A binder at this site has to reconcile two kinds of chemistry: acidic side chains that are costly to pull out of water, and hydrophobic ones on the neighboring helices and loops. The target comes from a Hahella protein annotated as "polyketide synthase modules and related protein". The binder is an antibody Fv with a heavy chain (HC) and a light chain (LC). Every structure and binding effect described here is predicted by computation, not measured.

Target sequence: MKLEKEYIVSFILDRASELTKTSREQLIGDTALASIGVDSLYAVLICGRLEDHFGIEIEPILMFEHRTANEVADALLKMAQPV

Starting design: VH: DVQLQESGPSLVKPSQTLSLTCSVTGDSLIRKFWSWIRKFPGNRLEYMGYVMNPVYPRYNPSLKSRISITRDTSKNQYYLDLNSVTTEDTATYYCANLRRGYWGQGTLVTVSA VL: DIVLTQSPATLSVTPGNSVSLSCRASQSVIILLHWYQQKSHESPRLLIKYASMLMSGIPSRFRGRGRGTRFRLSINSVETEDFGMYFCQQLASNPYTFGGGTKLEIK

Computed backbone of the complex, before any changes:
């Protein structure tokens, strides 16, 4: 199963690094995404990339309700169906 | 290539339940949002709701007392039930995955005595 | 419900000319707005996802722009196959409402 927390967190941080042009090594699972420039637009874009990569569809509000990649990954795992 | 196909009756009497099936080939129902949309005479489109597990189905509030959307993953099908129909429910009904842009061909359902 | 107002209701154009269609939302949908084409007796065809993402297989003469409450669909050098209905749909808030449509017709 591809839905593991560490993998989801890493994926989110990679995308956030790409969009905000922040050094990836400076980002951890508890980094506040807004503090590095992830606004509502970037959150929607990251959501879309999560959907495409993991083959799961996600309501964008999940990205707005949570501050960190750890929190988003936890919420995603809670809503996702086991394989 | 993904295909969605609606099936069910084309004529339903008032006060009955309208029941439709969407058969999906070429993709799995699992972890995606599967919707029903209808188009009334006069080109008005109405979003009806979706189903996706483990998230509860989500319905247009205007229909929530009458609508049920369910799925059967073993058959790769999902379903629309609309209770207590009136002539105002006459429309072309579509099944769709909105995020990926997949739409069925549509089926006209006429509600008439 | 988020109301989407499309204008104009009808747009007459000679093939080869360019057009721009408008969709206005009653509150912000960020970029969560789709554009569809629907020809007579056909299903809606998704042209543009999330305001500006052109779907695979859609000609590059179609272009979407906008964020928040104001969105536009542009068609450069309209071709005869482009005539039909165009709808916007928001996916920000349930129910995921549609606009009333713009009819694109030959002048």
């Amino acid at each position: 199963m591809k839905l593991e927390k560490e993998y989801i967190v890493s994926f989110i941080l990679d995308r956030a690094s790409e969009l905000t042009k922040t050094s990836r090594e400076q980002l951890i699972g508890d980094t506040a995404l807004a503090s590095i420039g992830v606004d509502s637009l970037y959150a929607v874009l990251i959501c879309g990339r999560l959907e495409d990569h993991f083959g799961i569809e996600i309501e964008p509000i999940l990205m707005f309700e949570h501050r960190t990649a750890n929190e988003v990954a936890d919420a995603l795992l809670k809503m996702a169906q086991p394989v | 290539d993904v295909q969605l196909q609606e099936s069910g009756p084309s004529l339903v009497k008032p006060s009955q339940t309208l029941s439709l099936t969407c058969s999906v080939t070429g993709d799995s129902l699992i972890r995606k949002f599967w919707s029903w949309i209808r188009k009334f005479p006069g080109n008005r489109l109405e979003y009806m709701g979706y189903v996706m597990n483990p998230v509860y189905p989500r319905y247009n509030p205007s229909l929530k007392s009458r609508i049920s959307i369910t799925r059967d993953t073993s058959k790769n099908q999902y379903y629309l039930d609309l209770n207590s129909v009136t002539t105002e429910d006459t429309a072309t009904y579509y099944c769709a995955n909105l995020r990926r842009g997949y739409w069925g061909q549509g089926t006209l359902v006429t509600v008439s005595a | 419900d988020i109301v989407l107002t499309q204008s104009p209701a009808t747009l007459s154009v000679t093939p080869g000319n360019s057009v721009s269609l408008s969709c206005r939302a009653s509150q912000s949908v960020i970029i969560l707005l789709h554009w569809y084409q629907q020809k007579s007796h056909e299903s809606p065809r998704l042209l543009i996802k999330y305001a500006s993402m052109l779907m695979s297989g859609i000609p590059s003469r179609f272009r979407g722009r906008g964020r928040g409450t104001r969105f536009r669909l542009s068609i450069n050098s309209v071709e005869t196959e482009d005539f039909g209905m165009y709808f916007c749909q928001q996916l920000a808030s349930n129910p995921y409402t549609f606009g009333g449509g713009t009819k694109l017709e030959i002048k």

Numbering runs sequentially along each chain rather than following an antibody scheme, and residues without an HC or LC label belong to the target. Each step is made on, and compared with, the working design, the best one so far.

Problem: HC N97, in CDR-H3, hydrogen-bonds to E57, and LC Y96, in CDR-L3, to E59. What does HC N97M + LC Y96L do?

Solution: The pair is predicted to weaken binding and is dropped. HC M97 only grazes E57, LC L96 has no steady partner, and the salt bridges from HC R99 to E51 and HC R100 to E57 disappear. Nonpolar replacements probably leave the glutamates short of hydrogen-bond donors.

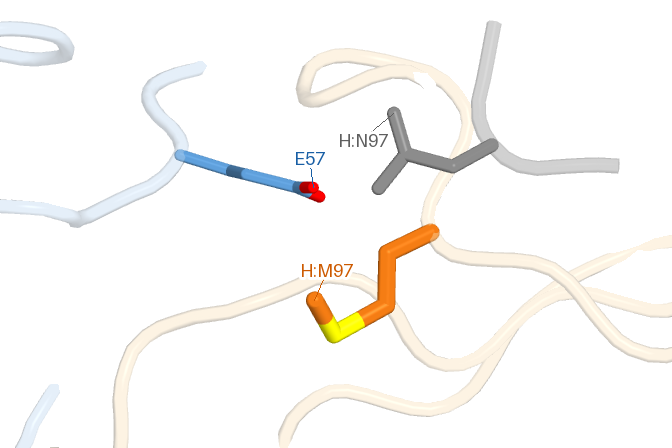
HC N97M beside E57, with the old side chain in gray, the new one in orange and the target in blue. Each close-up shows one of several predicted models, with close polar atoms joined by dashes; only those that persist from model to model count as bonds in the text.

Problem: In CDR-H1, HC R31 lies against I56 and A80 and shares a backbone hydrogen bond with E57. HC V55, in CDR-H2, has no steady contact. How does HC R31L + HC V55I fare?

Solution: It ranks about level, and the working design stays. HC L31 reproduces the arginine's contacts, while HC I55 merely brushes M79. This suggests that HC position 31 does not need a charge.

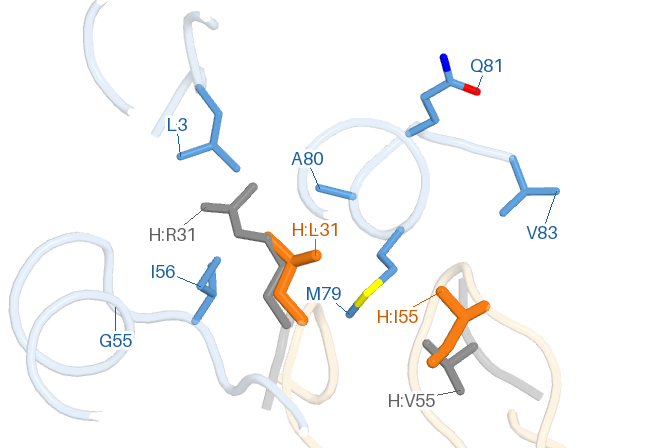
HC R31L + HC V55I, shown with I56, M79 and A80.

Problem: HC N53, in CDR-H2, lightly touches M79 and Q81, while HC R31 rests on I56 and A80. What comes of HC R31L + HC N53R?

Solution: This step ranks higher and becomes the working design. HC R53 lies along M79 and hydrogen-bonds to its backbone, HC L31 and HC M52 also reach M79, and HC Y50 settles against E59. Since HC R31L was part of the previous neutral pair, the new arginine's reach is the likelier cause, though it is not tested alone.

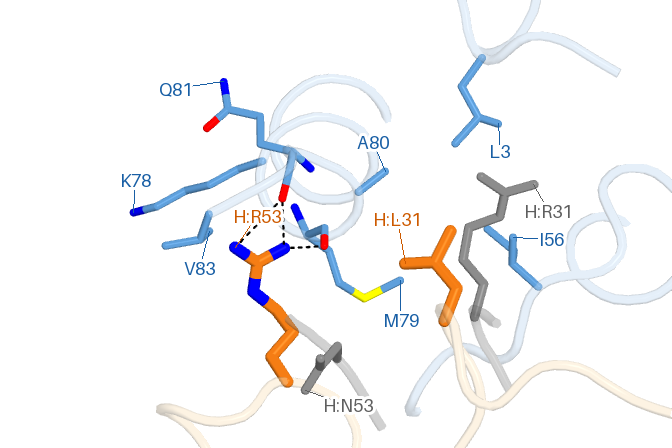
HC R31L + HC N53R, shown with I56, M79, A80 and Q81.

Problem: HC F33 covers E57, I58 and E59, and its backbone hydrogen-bonds to E57. LC I31, in CDR-L1, contacts L41 and V44. What is the effect of HC F33L + LC I31Y?

Solution: The variant scores far below the working design and is discarded. No reliable bound arrangement emerges, so contacts cannot explain the result. Losing a flat ring over the target's loop, or adding bulk against its helix, could be responsible.

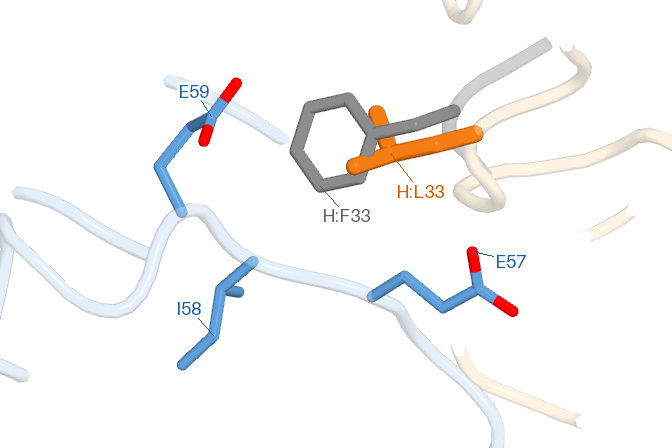
HC F33L, shown with E57, I58 and E59.

Problem: HC L31 sits against I56, M79 and A80, and LC Y96 hydrogen-bonds to E59. How does HC L31W + LC Y96W compare?

Solution: It is computed to be unfavorable and is not kept. HC W31 gains the target's L3 but gives up M79, and LC W96 makes no lasting contact. The missing hydroxyl at E59 is a plausible cost, although either tryptophan may contribute.

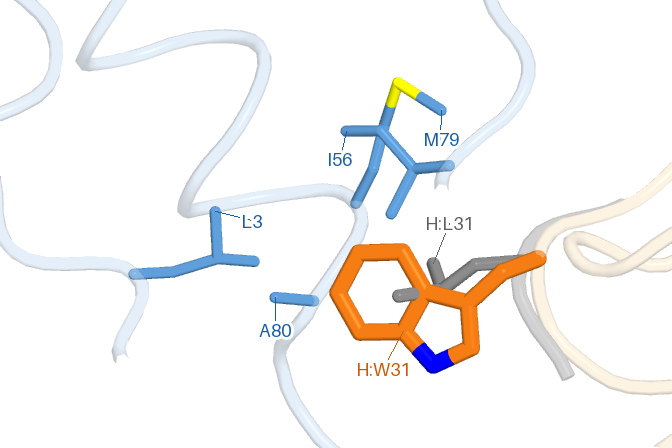
HC L31W, shown with L3, I56, M79 and A80.

Problem: Besides its hydrophobic contacts, HC L31 pairs backbone to backbone with E57, which HC K32 also touches. What happens with HC L31F + HC K32Y?

Solution: These changes are predicted to destabilize the complex, so neither is retained. HC Y32 still meets E57, but HC F31 holds only I56 and loses the backbone bond. The rings may keep CDR-H1 from lying close along the target's loop.

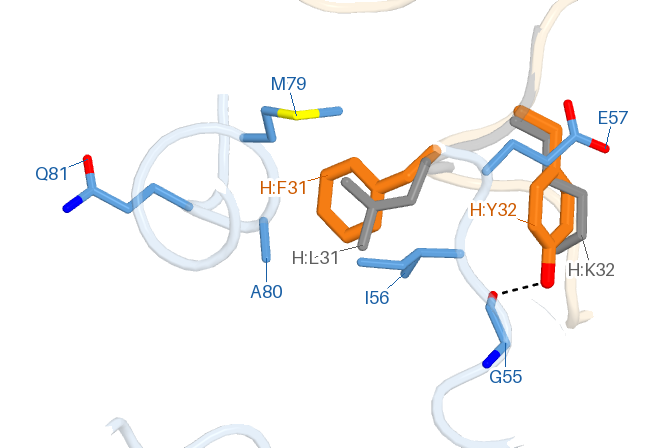
HC L31F + HC K32Y, shown with I56, E57, M79 and A80.

Problem: LC I30 contacts S40, L41, V44 and F64 on the target's helices, and HC K32 leans on E57. Where does HC K32Y + LC I30V rank?

Solution: It ranks far lower, leaving the working design in place. The complex cannot be modelled with confidence, so there are no contacts to interpret. HC K32Y now appears in two losing pairs, but shortening LC I30 could matter as well.

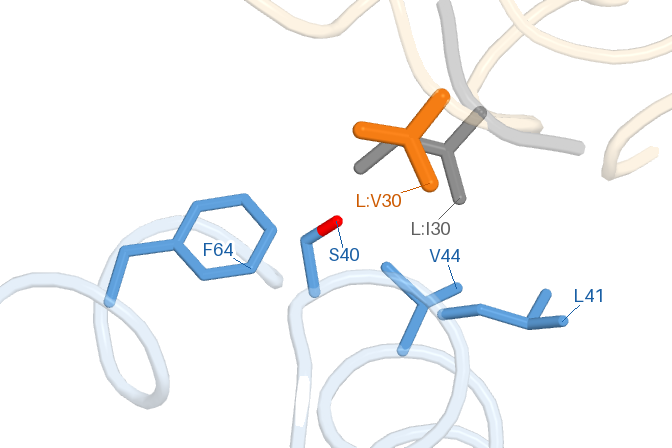
LC I30V, shown with S40, L41, V44 and F64.

Problem: HC R99, in CDR-H3, forms salt bridges with E51 and E59, rests on E57 and hydrogen-bonds to the backbone of I58. What does HC R99I do?

Solution: This single change is predicted to strengthen binding greatly and is carried forward. HC I99 keeps only the E57 contact, while HC R100 gains a salt bridge with D52. The light chain's contacts shift too: LC I31 reaches S40, LC L32 reaches I61, and LC I30 leaves S40, L41 and V44. Perhaps the arginine's polar bonds do not repay the cost of burying it, and a compact side chain lets the Fv seat better.

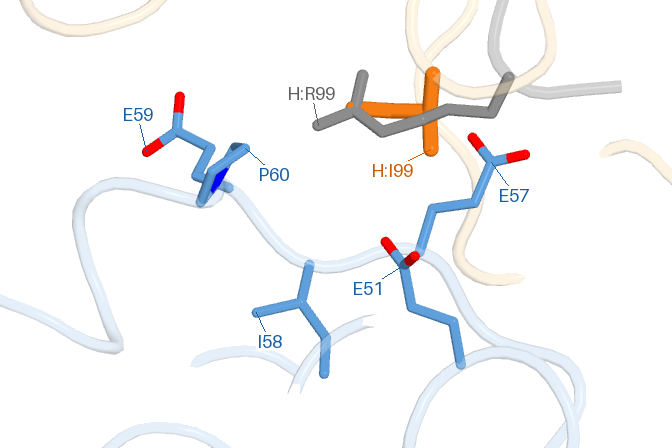
HC R99I, shown with E51, E57, I58 and E59.

Problem: HC M52 touches M79, whereas LC N94, in CDR-L3, has no steady partner. How does HC M52F + LC N94H fare?

Solution: The pair scores above the working design and replaces it. HC F52 spans I56 and M79, HC F33 also reaches M79, and HC R53 adds a hydrogen bond to the backbone of Q81, though HC L31 loses A80. LC H94 remains unengaged, so fuller hydrophobic packing by the ring is the likely, but not isolated, cause.

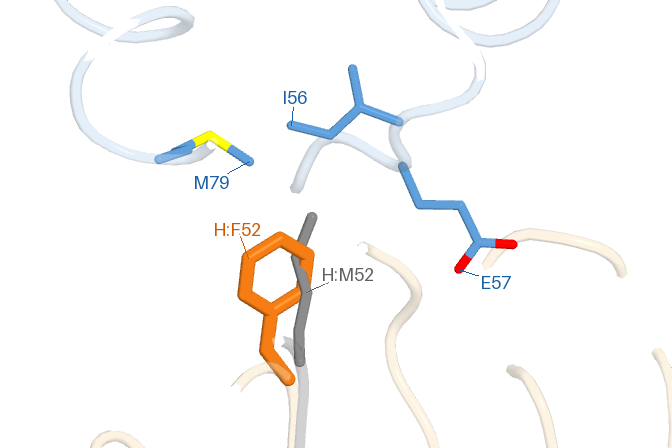
HC M52F, shown with I56, E57 and M79.

Problem: HC F33 now covers E57, I58, E59 and M79. HC R53 bonds to the backbone of M79 and Q81 and touches V83. What follows from HC F33V + HC R53Y?

Solution: Binding is predicted to weaken, and the pair is set aside. HC V33 retains only its backbone bond to E57, HC Y53 has no stable contact, and HC D27 comes near the like-charged E57. Valine seems too small to cover the loop, and tyrosine ill-suited to replace arginine's hydrogen bonds.

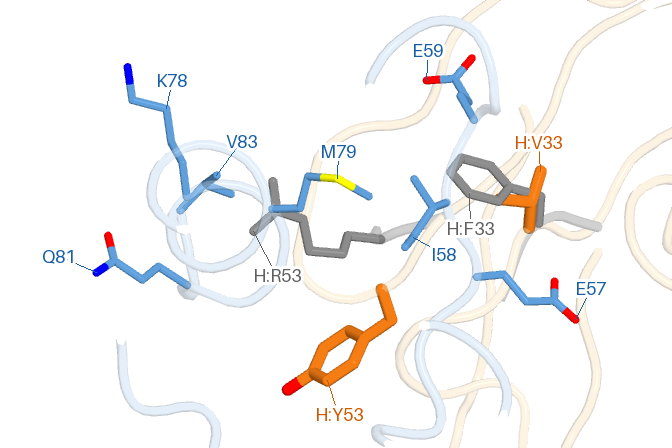
HC F33V + HC R53Y, shown with E57, E59, M79 and Q81.

Problem: LC L32 nestles against P60, I61 and F64. What is the effect of LC L32M?

Solution: The variant ranks lower, so leucine stays. LC M32 touches the same residues, and HC Y56 gains V83, so the contacts do not explain the drop. Methionine's more flexible side chain may cost more to hold still.

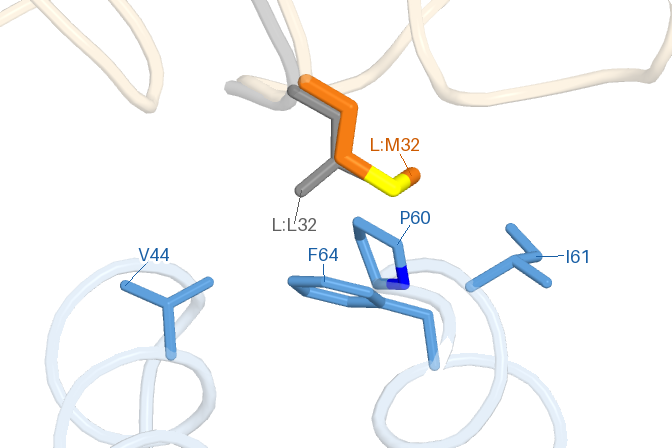
LC L32M, shown with P60, I61 and F64.

Problem: HC I99 rests on E57, and HC R100 forms salt bridges with D52 and E57. How does HC I99Y + HC R100Y compare?

Solution: It scores below the working design and is dropped. HC Y99 contacts E51 and E57 and hydrogen-bonds to D52, but HC Y100 hardly reaches E57. The lost salt bridges probably outweigh these gains, and renewed bulk at HC position 99 may also hurt.

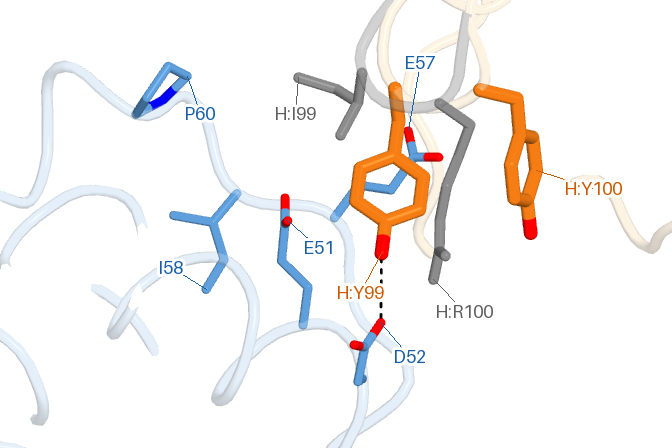
HC I99Y + HC R100Y, shown with E51, D52 and E57.

Problem: HC V55 just skims V83 at the end of the target chain. What happens with HC V55M?

Solution: The change is computed to be about neutral and is not adopted. HC M55 finds no steady partner, and HC R53 loses its bond to the backbone of M79. As with the earlier isoleucine, the position appears too peripheral to matter much.

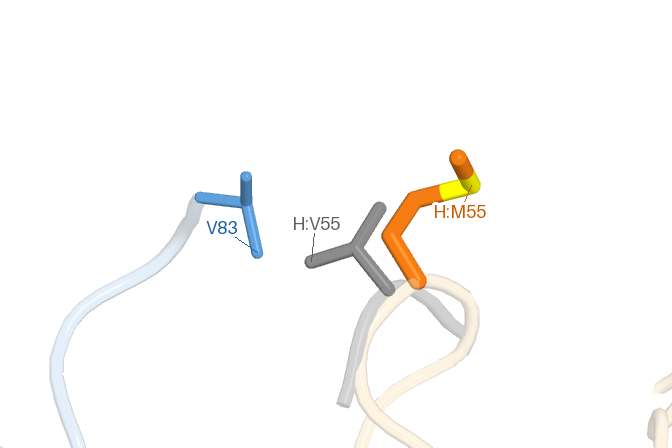
HC V55M, shown with V83.

Problem: LC L32, in CDR-L1, faces the helical patch of P60, I61 and F64. What does LC L32P do?

Solution: Proline is predicted to destabilize the complex and is not kept. It meets the same patch, and nearby residues pick up contacts there, but LC I31 loses V44 and HC Y50 no longer lies against E59. Proline may reshape the loop, and with methionine also losing, leucine's particular shape seems to count.

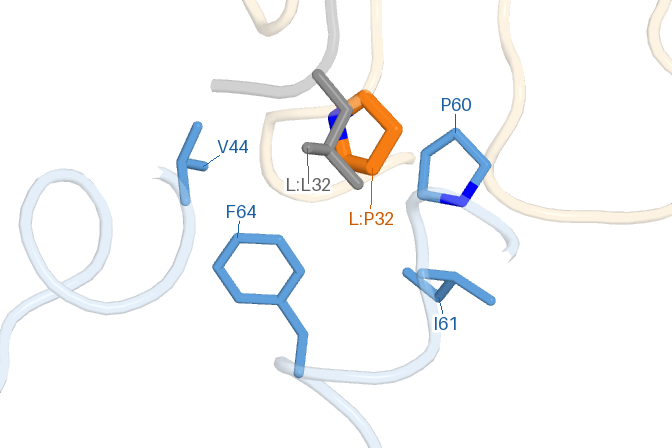
LC L32P, shown with V44, P60, I61 and F64.

Problem: HC N97 hydrogen-bonds to E57, and LC I31 touches S40 and V44. Where does HC N97Y + LC I31Y rank?

Solution: It ranks far lower and is discarded. HC Y97 presses on E57 without a hydrogen bond, and LC Y31 adds L41. Elsewhere, packing is lost between HC F33 and M79, HC Y50 and E59, and HC F52 and I56. One or both rings probably push the Fv out of its fit.

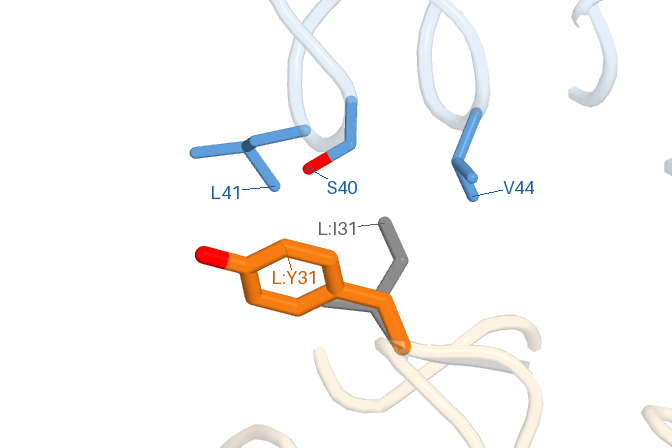
LC I31Y with S40, L41 and V44, the old binder laid onto the new pose.

Problem: HC N97 offers E57 a hydrogen bond from its small amide. How does HC N97V fare alone?

Solution: It is computed to be strongly unfavorable, and asparagine stays. HC V97 scarcely meets E57. Although the backbone of HC I99 now bonds to E57, HC R100 loses D52, HC F33 loses M79 and HC F52 loses I56. Valine is similar in size to asparagine, which points to the amide's hydrogen bond as an anchor, a bond also missing from the methionine and tyrosine variants.

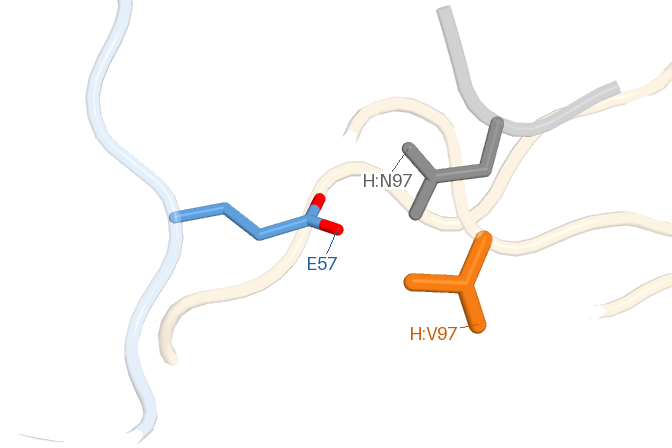
HC N97V, shown with E57.

The best design overall carries HC R31L + HC M52F + HC N53R + HC R99I + LC N94H. It ranks far higher than the start, and its interface is predicted with confidence.

Final design: VH: DVQLQESGPSLVKPSQTLSLTCSVTGDSLILKFWSWIRKFPGNRLEYMGYVFRPVYPRYNPSLKSRISITRDTSKNQYYLDLNSVTTEDTATYYCANLIRGYWGQGTLVTVSA VL: DIVLTQSPATLSVTPGNSVSLSCRASQSVIILLHWYQQKSHESPRLLIKYASMLMSGIPSRFRGRGRGTRFRLSINSVETEDFGMYFCQQLASHPYTFGGGTKLEIK

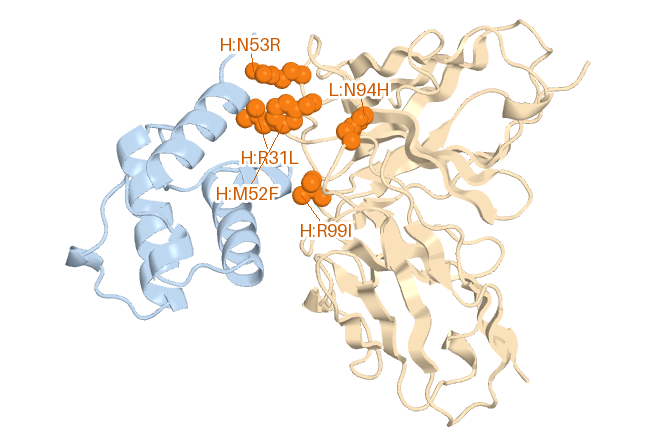
The whole final complex, with the target in pale blue, the binder in pale orange and side chains that differ from the start as orange spheres.

The predictions favor well-placed polar partners for the target's acids: asparagine at HC 97 for E57, arginine at HC 100 for D52 and E57, and tyrosines at HC 50 and LC 96 for E59. More positive charge is not always better, since HC 99 does far better as isoleucine than as arginine.

Around these, they favor closely fitted hydrophobic side chains. HC L31, HC F33 and HC F52 together cover the loop from I56 to E59 and the nearby M79, while HC R53 donates hydrogen bonds to the backbone near the target's end. LC I30, LC I31 and LC L32 meet the helices, supported by LC Y50 and LC M53.

The predictions argue against removing the amide at HC 97 or putting methionine or proline at LC 32. Less certainly, because these changes come in pairs, they also disfavor shrinking HC F33 and placing aromatic rings at HC 31, HC 32 or LC 31.